Student: An arginine lies beside a patch of valines and leucines on the strands of my target, a cupin domain-containing protein from Nocardioides. I would like to follow a nanobody against it through rounds of substitutions, numbering each chain sequentially.

The target is: MSAKEDGRVDLTRVAAELVGDLGNHASGRTARTIVHGSGLRTVVMALDTGRELADHKAPGPAVLQVLRGELELRWEGEVAVLREGELIPIPDAIHAVHAQTRCAFMLSVALPSA

The starting nanobody is: EVQLVESGGGLVQPGGSLRLSCAASDYTFDDYNMGWYRQAPGKGREFVAAISFLGFPEYADSVKGRFTISRDNSKNTVYLQMNSLRAEDTAVYYCAAIREDSDEPDYWGQGTQVTVSS

Predicted structure:
């Protein structure tokens, strides 16, 4: 249950829901913001096998945590293979995410103040 | 309700460049993925590019490497830099706002014409 009364979120349930919903998305991707703060944004995203988040640079310091499945983080010729339960600080470099399996992961990004 | 206003369209020669802008009127802009779609005469509206609030871009294969989407959340504005333009890029370009859990836009701009011609 993804209850919002005190802001608590069941990440295992969110990950399962988003992966289960992938068949309803032609893009093979869906997401749900779970923390929308003035200085922090946390989003759970799901990707179908073989889908990719294209090269870009994070808007601030960020971490990626795999909730389900397996993915690759790629940057500057490096590749990190990440599985359920693993977390990696996103490098301050152009990077891409590639789904090795159907997967769900959480992105937490520190945002600059306006 | 989100209102979207495109600008920057025009006439350009093949190989030229244009930069499109889309200003959003709603302060909830950063809850949306922003996208660009285009429609050539007699054809359906097709996806060009999208960018999430966190800056993850996506491109149609036909524009990859030539177009760059970006957003400035402090100005509620999304941009499309179009380089190496070709005749087949001629279309009306529409800005769109898409919920993060949807493949279909909720809101559309009125469009701006891009014409690539000698």
């Amino acid at each position: 249950m993804s209850a919002k009364e005190d802001g608590r979120v069941d990440l295992t349930r969110v990950a399962a829901e988003l992966v289960g919903d992938l068949g309803n998305h032609a893009s093979g991707r869906t997401a749900r913001t779970i923390v929308h703060g003035s200085g922090l944004r946390t989003v759970v995203m799901a990707l179908d096998t073989g889908r990719e988040l294209a090269d870009h640079k994070a808007p601030g310091p960020a971490v990626l945590q795999v909730l389900r499945g397996e993915l690759e983080l790629r940057w500057e010729g490096e590749v990190a293979v990440l599985r359920e339960g693993e977390l990696i600080p996103i490098p301050d470099a152009i990077h891409a995410v590639h789904a090795q399996t159907r997967c769900a992961f959480m992105l937490s990004v520190a945002l600059p103040s306006a | 309700e989100v209102q979207l206003v495109e600008s920057g369209g025009g006439l350009v020669q093949p190989g030229g460049s244009l930069r499109l802008s889309c200003a959003a009127s709603d302060y909830t802009f950063d809850d949306y993925n922003m996208g660009w779609y285009r429609q050539a005469p007699g054809k359906g509206r097709e996806f060009v590019a999208a960018i999430s609030f966190l800056g993850f871009p996506e491109y149609a294969d036909s524009v990859k490497g030539r177009f760059t989407i970006s957003r400035d959340n402090s100005k509620n504005t999304v941009y499309l830099q179009m380089n190496s333009l070709r005749a087949e890029d001629t279309a009306v370009y529409y800005c769109a706002a898409i919920r993060e859990d949807s493949d279909e836009p909720d809101y559309w701009g009125q469009g701006t014409q891009v014409t690539v011609s000698s």

Tutor: Every structure and outcome here is computed, with nothing measured in a laboratory. Each round alters the nanobody and is compared with the parent sequence, the best design so far.

Student: Are glutamine in place of Phe53, asparagine in place of Glu58 and glutamate in place of Asp101 deleterious to binding?

Tutor: Yes, they are predicted to be severely deleterious. In CDR2, Phe53 rests against target Arg41 and Leu111, and Glu58 forms a salt bridge with target Arg29, while Asp101 in CDR3 only grazes the surface. The variant has no reliable placement, perhaps because a ring and a charge pair disappear together.

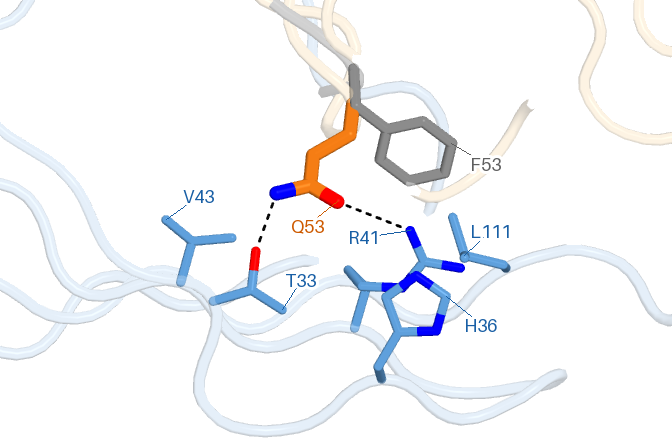
Glutamine in place of Phe53 near target Arg41 and Leu111, with the old side chain gray, the new one orange and target residues blue. Dashes in these pictures mark polar contacts in a single prediction; the text goes by what most predictions agree on, which may be fewer bonds.

Student: Is asparagine in place of both Asp30 and Asp103 an upgrade?

Tutor: No, a large predicted downgrade, with no dependable pose. Asp30 in CDR1 makes a backbone hydrogen bond with target Arg41. Asp103 in CDR3 lies against target His25 and hydrogen-bonds to Ser27 and the backbone of Ala26 and Ser27. Asparagine keeps the size, so charge may matter at one or both positions.

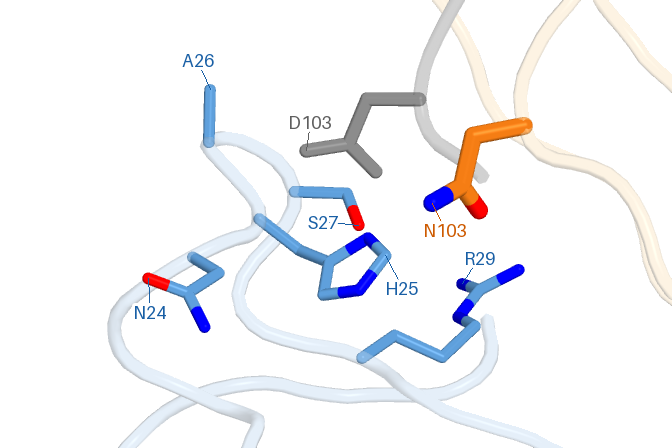
Asparagine in place of Asp103, near target His25, Ala26 and Ser27.

Student: Do tyrosine in place of Asp30 and asparagine in place of Gly55 help or hurt?

Tutor: They hurt predicted binding, and the pose is uncertain. Tyrosine removes an acid beside target Arg41, while Gly55 in CDR2 only brushes target His56. Their effects cannot be separated.

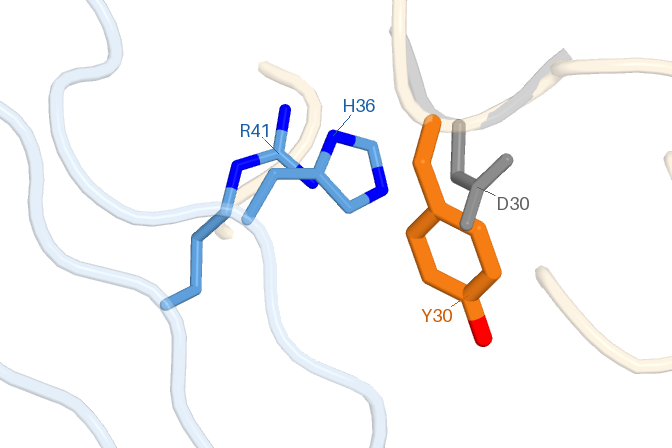
Tyrosine in place of Asp30, overlaid on the parent pose near target His36 and Arg41.

Student: How does a variant with glutamine in place of Asp31, tyrosine in place of Pro57 and serine in place of Asp103 compare in affinity?

Tutor: It is predicted to fall far short of the parent and has no clear placement. Asp31 hydrogen-bonds to target His36, Pro57 leans on target His56, and Asp103 holds the target's His25 loop, so three separate contacts are at risk.

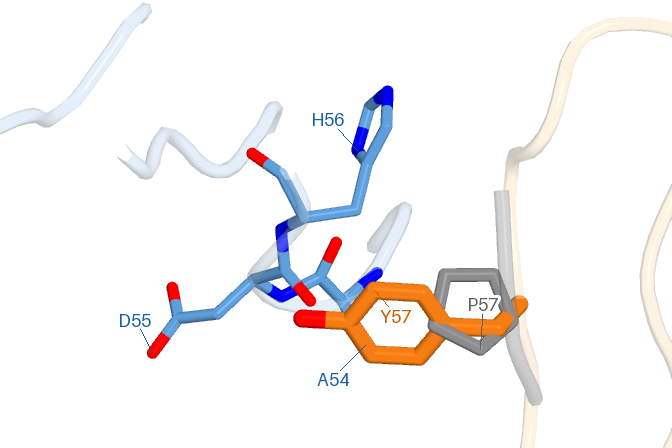
Tyrosine in place of Pro57, overlaid on the parent pose near target Ala54 and His56.

Student: Is the interaction likely to be reinforced by leucine in place of Asp30 and histidine in place of Phe56?

Tutor: No, it is expected to be badly undermined, leaving no trustworthy pose. Phe56 nestles against target Leu53, His56 and Leu107. Polar histidine may suit those leucines poorly, and the acid beside target Arg41 is also gone.

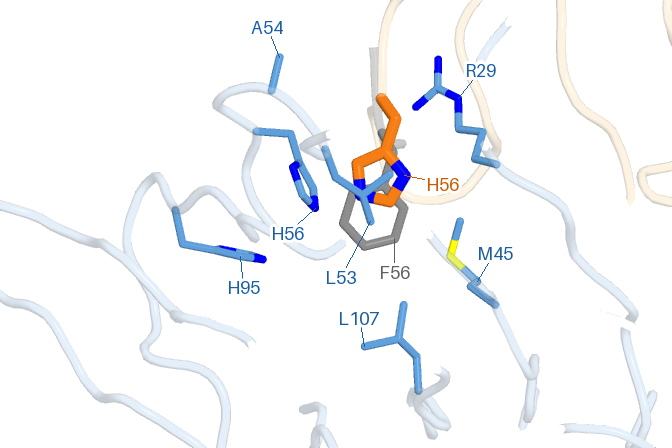
Histidine in place of Phe56, near target Leu53, His56 and Leu107.

Student: Are tyrosine in place of Phe56 and serine in place of Asp103 deleterious?

Tutor: Yes, strongly so in the prediction, and no pose is convincing. Tyrosine brings a hydroxyl to a largely oily spot, and serine is shorter than aspartate and uncharged. Either could be responsible.

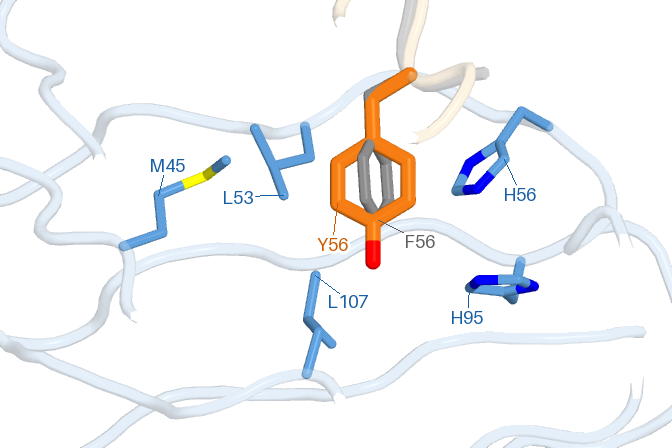
Tyrosine in place of Phe56, overlaid on the parent pose near target Leu53 and Leu107.

Student: Are glutamate in place of Asp31, isoleucine in place of Leu54 and histidine in place of Phe56 an upgrade?

Tutor: No, a steep computed downgrade without a settled pose. Leu54 in CDR2 fits against target Arg41, Val43, Leu107 and Val109. Isoleucine branches closer to the backbone and may fit differently, but the longer acid and the polar ring are also suspects.

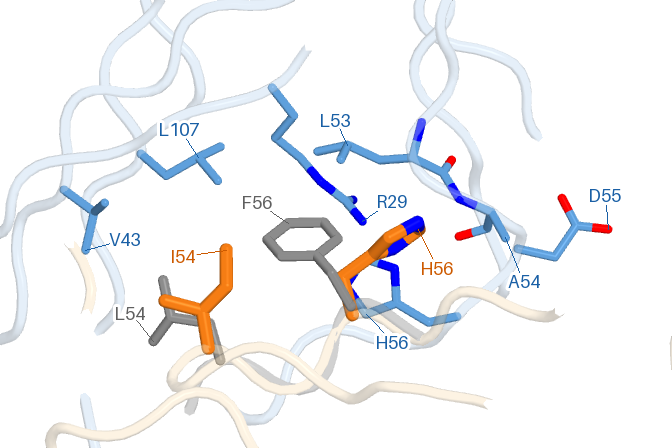
Histidine in place of Phe56 and isoleucine in place of Leu54, overlaid on the parent pose near target Val43 and Leu107.

Student: Do leucine in place of Asn33 and tyrosine in place of Glu58 help or hurt?

Tutor: They help predicted binding, and this becomes the parent sequence. Position 33 in CDR1 goes from no steady contact to grazing target Arg29. Tyr58 gives up the salt bridge but lies against target Arg29 and Leu53. Phe56 now also reaches target Met45, and Pro57 gains packing and a backbone hydrogen bond with target Ala54. An aromatic ring can lie along an arginine while covering a leucine, which may explain the gain.

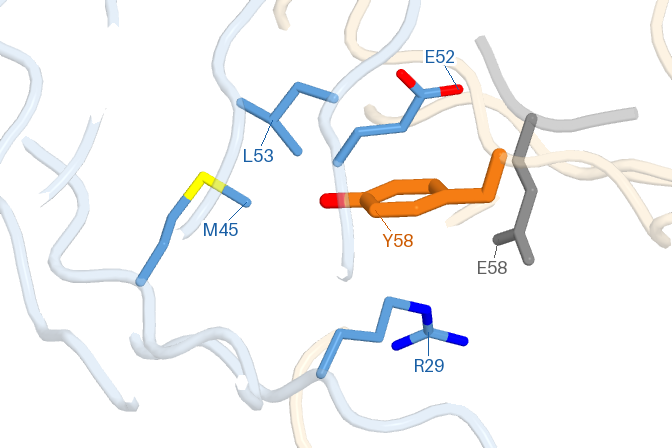
Tyrosine in place of Glu58, near target Arg29 and Leu53.

Student: How does affinity compare with glutamate in place of Asp30, histidine in place of Glu100 and tyrosine in place of Asp101?

Tutor: It is predicted to fall well below the new parent, with no reliable pose. In that parent, Asp30 also forms a salt bridge with target Arg41. Glu100 in CDR3 runs along target Ala31, Arg32 and Thr33, pairing backbones with Ala31 and hydrogen-bonding to Thr33. Two new rings may disrupt that fit, or the longer acid may sit badly.

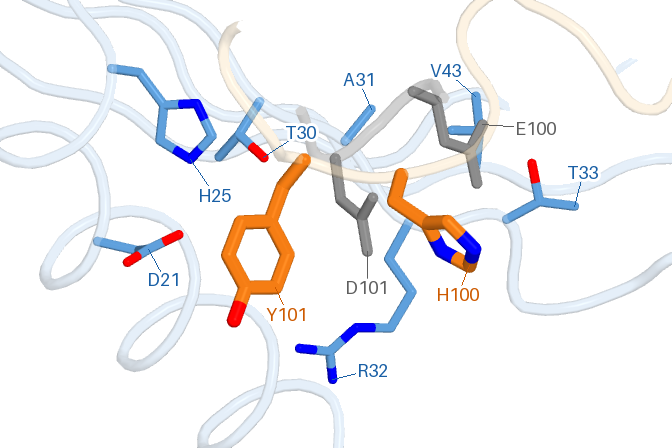
Tyrosine in place of Asp101 and histidine in place of Glu100, overlaid on the parent pose near target Ala31 and Thr33.

Student: Are threonine in place of Asp31, methionine in place of Leu54 and glutamate in place of Ser102 likely to reinforce the interaction?

Tutor: No, the prediction is that they undermine it. Thr31 touches target Thr33 but loses the aspartate's hydrogen bond to target His36 and its salt bridge with Arg41. Met54 keeps target Arg41 and Val109 and adds Val43, while position 102 stays marginal. Although Asp30 picks up target His36, the lost charge pair may outweigh these gains.

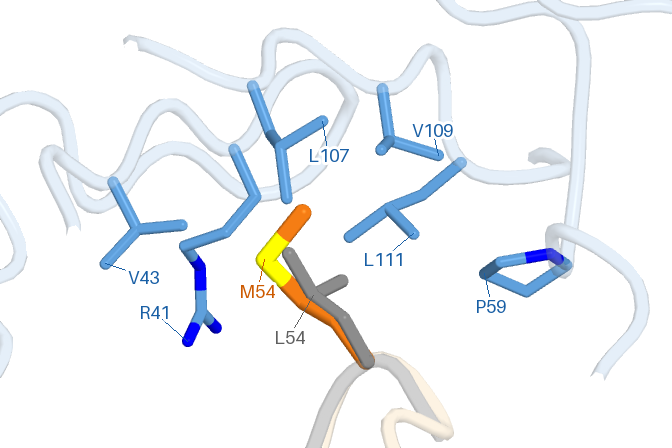
Methionine in place of Leu54, near target Arg41, Val43 and Val109.

Student: Are asparagine in place of Phe53 and alanine in place of Gly55 deleterious?

Tutor: Yes, markedly deleterious as modelled, with the placement unresolved. Asparagine cannot cover target Arg41 as the ring does, and alanine may restrict the CDR2 backbone.

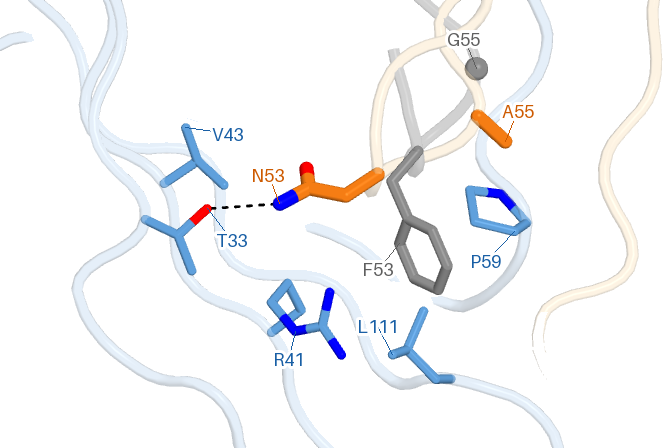
Asparagine in place of Phe53 and alanine in place of Gly55, near target Arg41 and Leu111.

Student: Are tyrosine in place of Asp31 and asparagine in place of Phe56 an upgrade?

Tutor: No, a major predicted downgrade, and no pose can be trusted. One removes an acid from target His36 and Arg41; the other puts an amide where the ring meets target Met45, Leu53 and Leu107. Both are plausible costs.

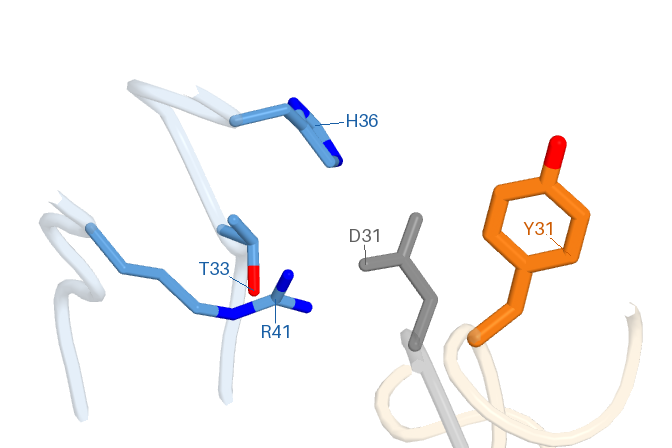
Tyrosine in place of Asp31, overlaid on the parent pose near target His36 and Arg41.

Student: Do serine in place of Asp30 and glutamate in place of Tyr58 help or hurt?

Tutor: They hurt predicted binding greatly. Ser30 keeps the backbone hydrogen bond to target Arg41 but loses the packing and salt bridge. Glu58 regains its salt bridge with target Arg29 but leaves Leu53. The backbone bonds from Pro57 to target Ala54 and from Glu100 to target Ala31 also vanish, suggesting a general loosening.

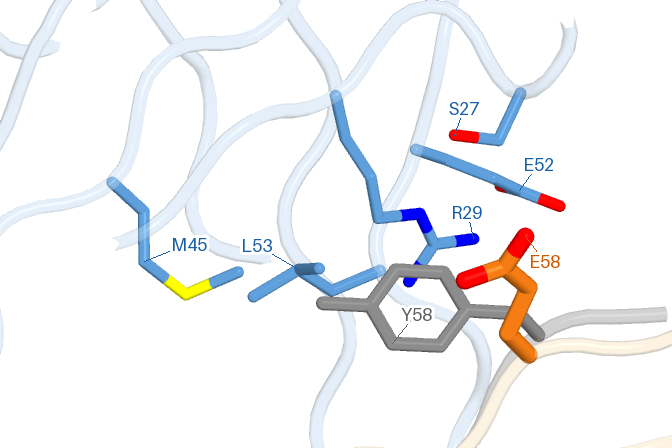
Glutamate in place of Tyr58, near target Arg29 and Leu53.

Student: How does affinity compare with alanine in place of Gly55, leucine in place of Phe56 and asparagine in place of Ile98?

Tutor: It is expected to fall far short, with no credible pose. Leucine is still hydrophobic, Gly55 hardly meets the target, and Ile98 in CDR3 has no steady contact, so the contacts do not explain this well.

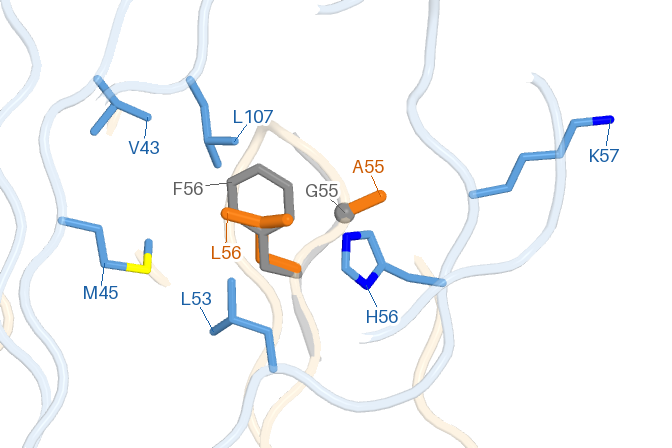
Leucine in place of Phe56 and alanine in place of Gly55, near target Leu53, His56 and Leu107.

Student: Are asparagine in place of Gly55, valine in place of Phe56 and phenylalanine in place of Tyr58 likely to reinforce the interaction?

Tutor: Yes, they are predicted to reinforce it, and all three join the parent sequence. Asn55 hydrogen-bonds to the backbone of target Lys57. Val56 retains only target Leu53, but Phe58 adds target Met45 to Arg29 and Leu53, perhaps compensating for the smaller neighbor. Asn55 also appears in the third round's weaker variant, so its surroundings or the accompanying Tyr30 may account for that loss.

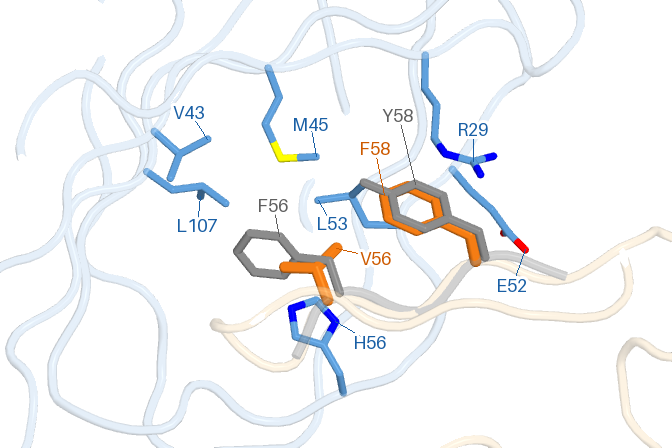
Valine in place of Phe56 and phenylalanine in place of Tyr58, near target Arg29, Met45 and Leu53.

Student: Are phenylalanine in place of Leu54 and proline in place of Asp103 deleterious?

Tutor: Yes, highly deleterious by prediction, and the nanobody docks differently. Phe54 leaves target Arg41, Val43 and Val109 and only skims Met1. Pro103, whose side chain cannot hydrogen-bond, leaves the target's His25 loop for Pro59.

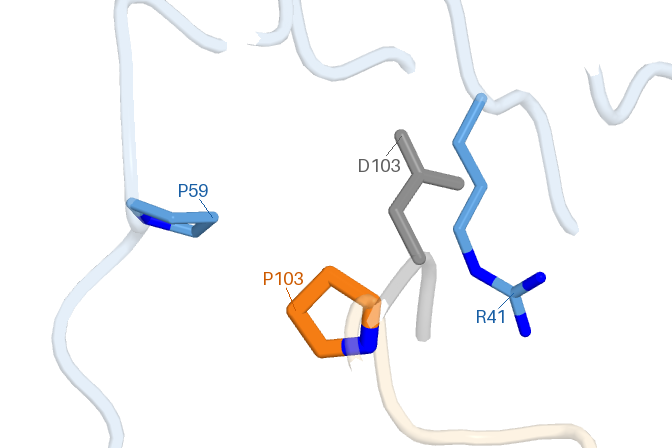
Proline in place of Asp103 near target Arg41 and Pro59, with the parent overlaid on the new pose.

Student: Are tyrosine in place of Phe53, leucine in place of Ser102 and threonine in place of Asp103 an upgrade?

Tutor: No, a large modelled downgrade in an altered pose. Position 53 loses target Arg41. CDR3 moves there instead, with Leu102 making a backbone hydrogen bond and Thr103 touching target Arg41 and Pro59. These new contacts apparently do not make up for the old ones.

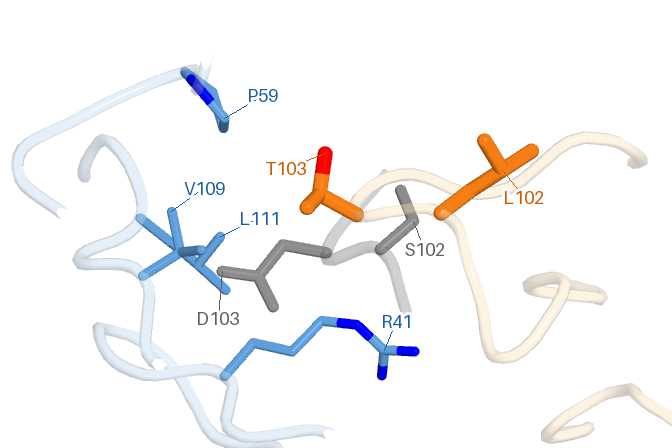
Threonine in place of Asp103 and leucine in place of Ser102 near target Arg41 and Pro59, with the parent overlaid on the new pose.

Student: Do methionine in place of Tyr59 and leucine in place of Asp103 help or hurt?

Tutor: They hurt predicted binding badly, and the pose shifts again. Position 59 in CDR2 loses target Ala54, and Leu103 settles against target Ala58, Pro59 and Val109. These three rearranged variants all lack Asp103, suggesting that its hydrogen bonds help orient the nanobody.

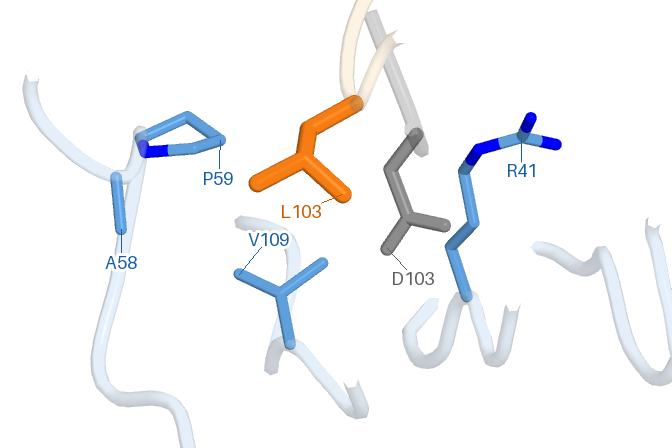
Leucine in place of Asp103 near target Ala58, Pro59 and Val109, with the parent overlaid on the new pose.

Student: How does affinity compare with methionine in place of Val56 and isoleucine in place of Pro57?

Tutor: It is predicted to outperform the parent, and both substitutions are kept. Met56 reaches target Met45 and Leu107 as well as Leu53, plausibly because it is long and flexible. Ile57 still rests on target Ala54 and His56 and restores the backbone hydrogen bond with Ala54. Unlike proline, it has a backbone NH to offer.

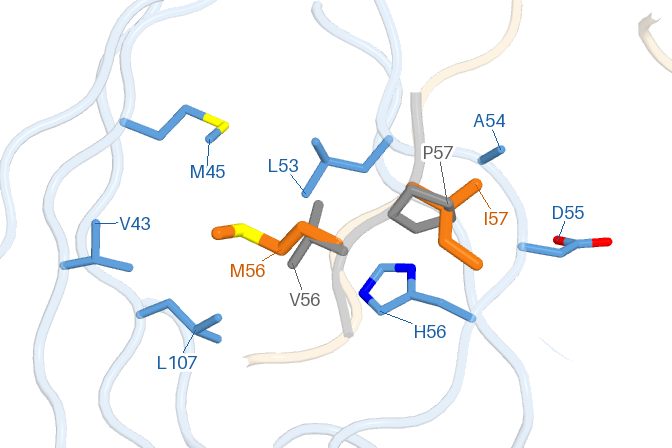
Isoleucine in place of Pro57 and methionine in place of Val56, near target Met45, Ala54 and Leu107.

Student: Which design is best overall?

Tutor: That one, carrying Leu33, Asn55, Met56, Ile57 and Phe58. It is predicted to be far better than the start, with a confidently modelled interface.

Its sequence is: EVQLVESGGGLVQPGGSLRLSCAASDYTFDDYLMGWYRQAPGKGREFVAAISFLNMIFYADSVKGRFTISRDNSKNTVYLQMNSLRAEDTAVYYCAAIREDSDEPDYWGQGTQVTVSS

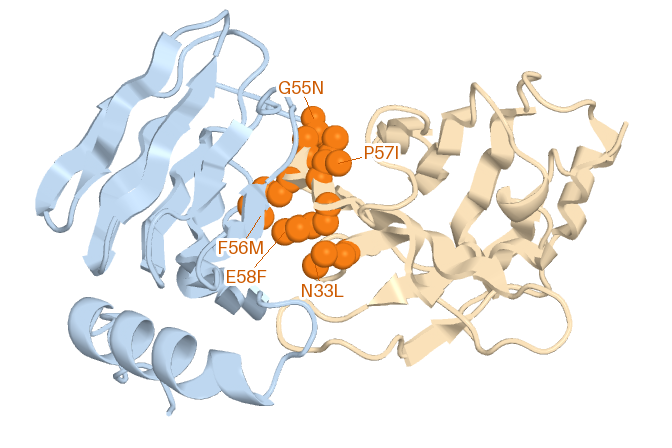
The final complex, with the target pale blue, the nanobody pale orange and side chains that differ from the start as orange spheres.

Student: What does this target want from a binder?

Tutor: The predictions favor a hydrophobic CDR2 flanked by acids. Phe53 and Leu54 cover the region around target Arg41 and Val109. Methionine at 56 and an aromatic ring at 58 cover target Met45 and Leu53, with the ring also against Arg29. Asn55 and Ile57 hydrogen-bond to the target backbone, and framework Lys64 pairs with target Glu52.

Among the acids, Asp30 and Asp31 face target Arg41 and His36, Glu100 follows the strand from target Ala31 to Thr33, and Asp103 holds the loop from target His25 to Ser27. The predictions argue against replacing these four, even with similar residues, and against polar side chains at 53 or 56. Because substitutions always come in groups, these preferences remain inferences, best supported where the pattern recurs, as at Asp30, Asp31 and Asp103.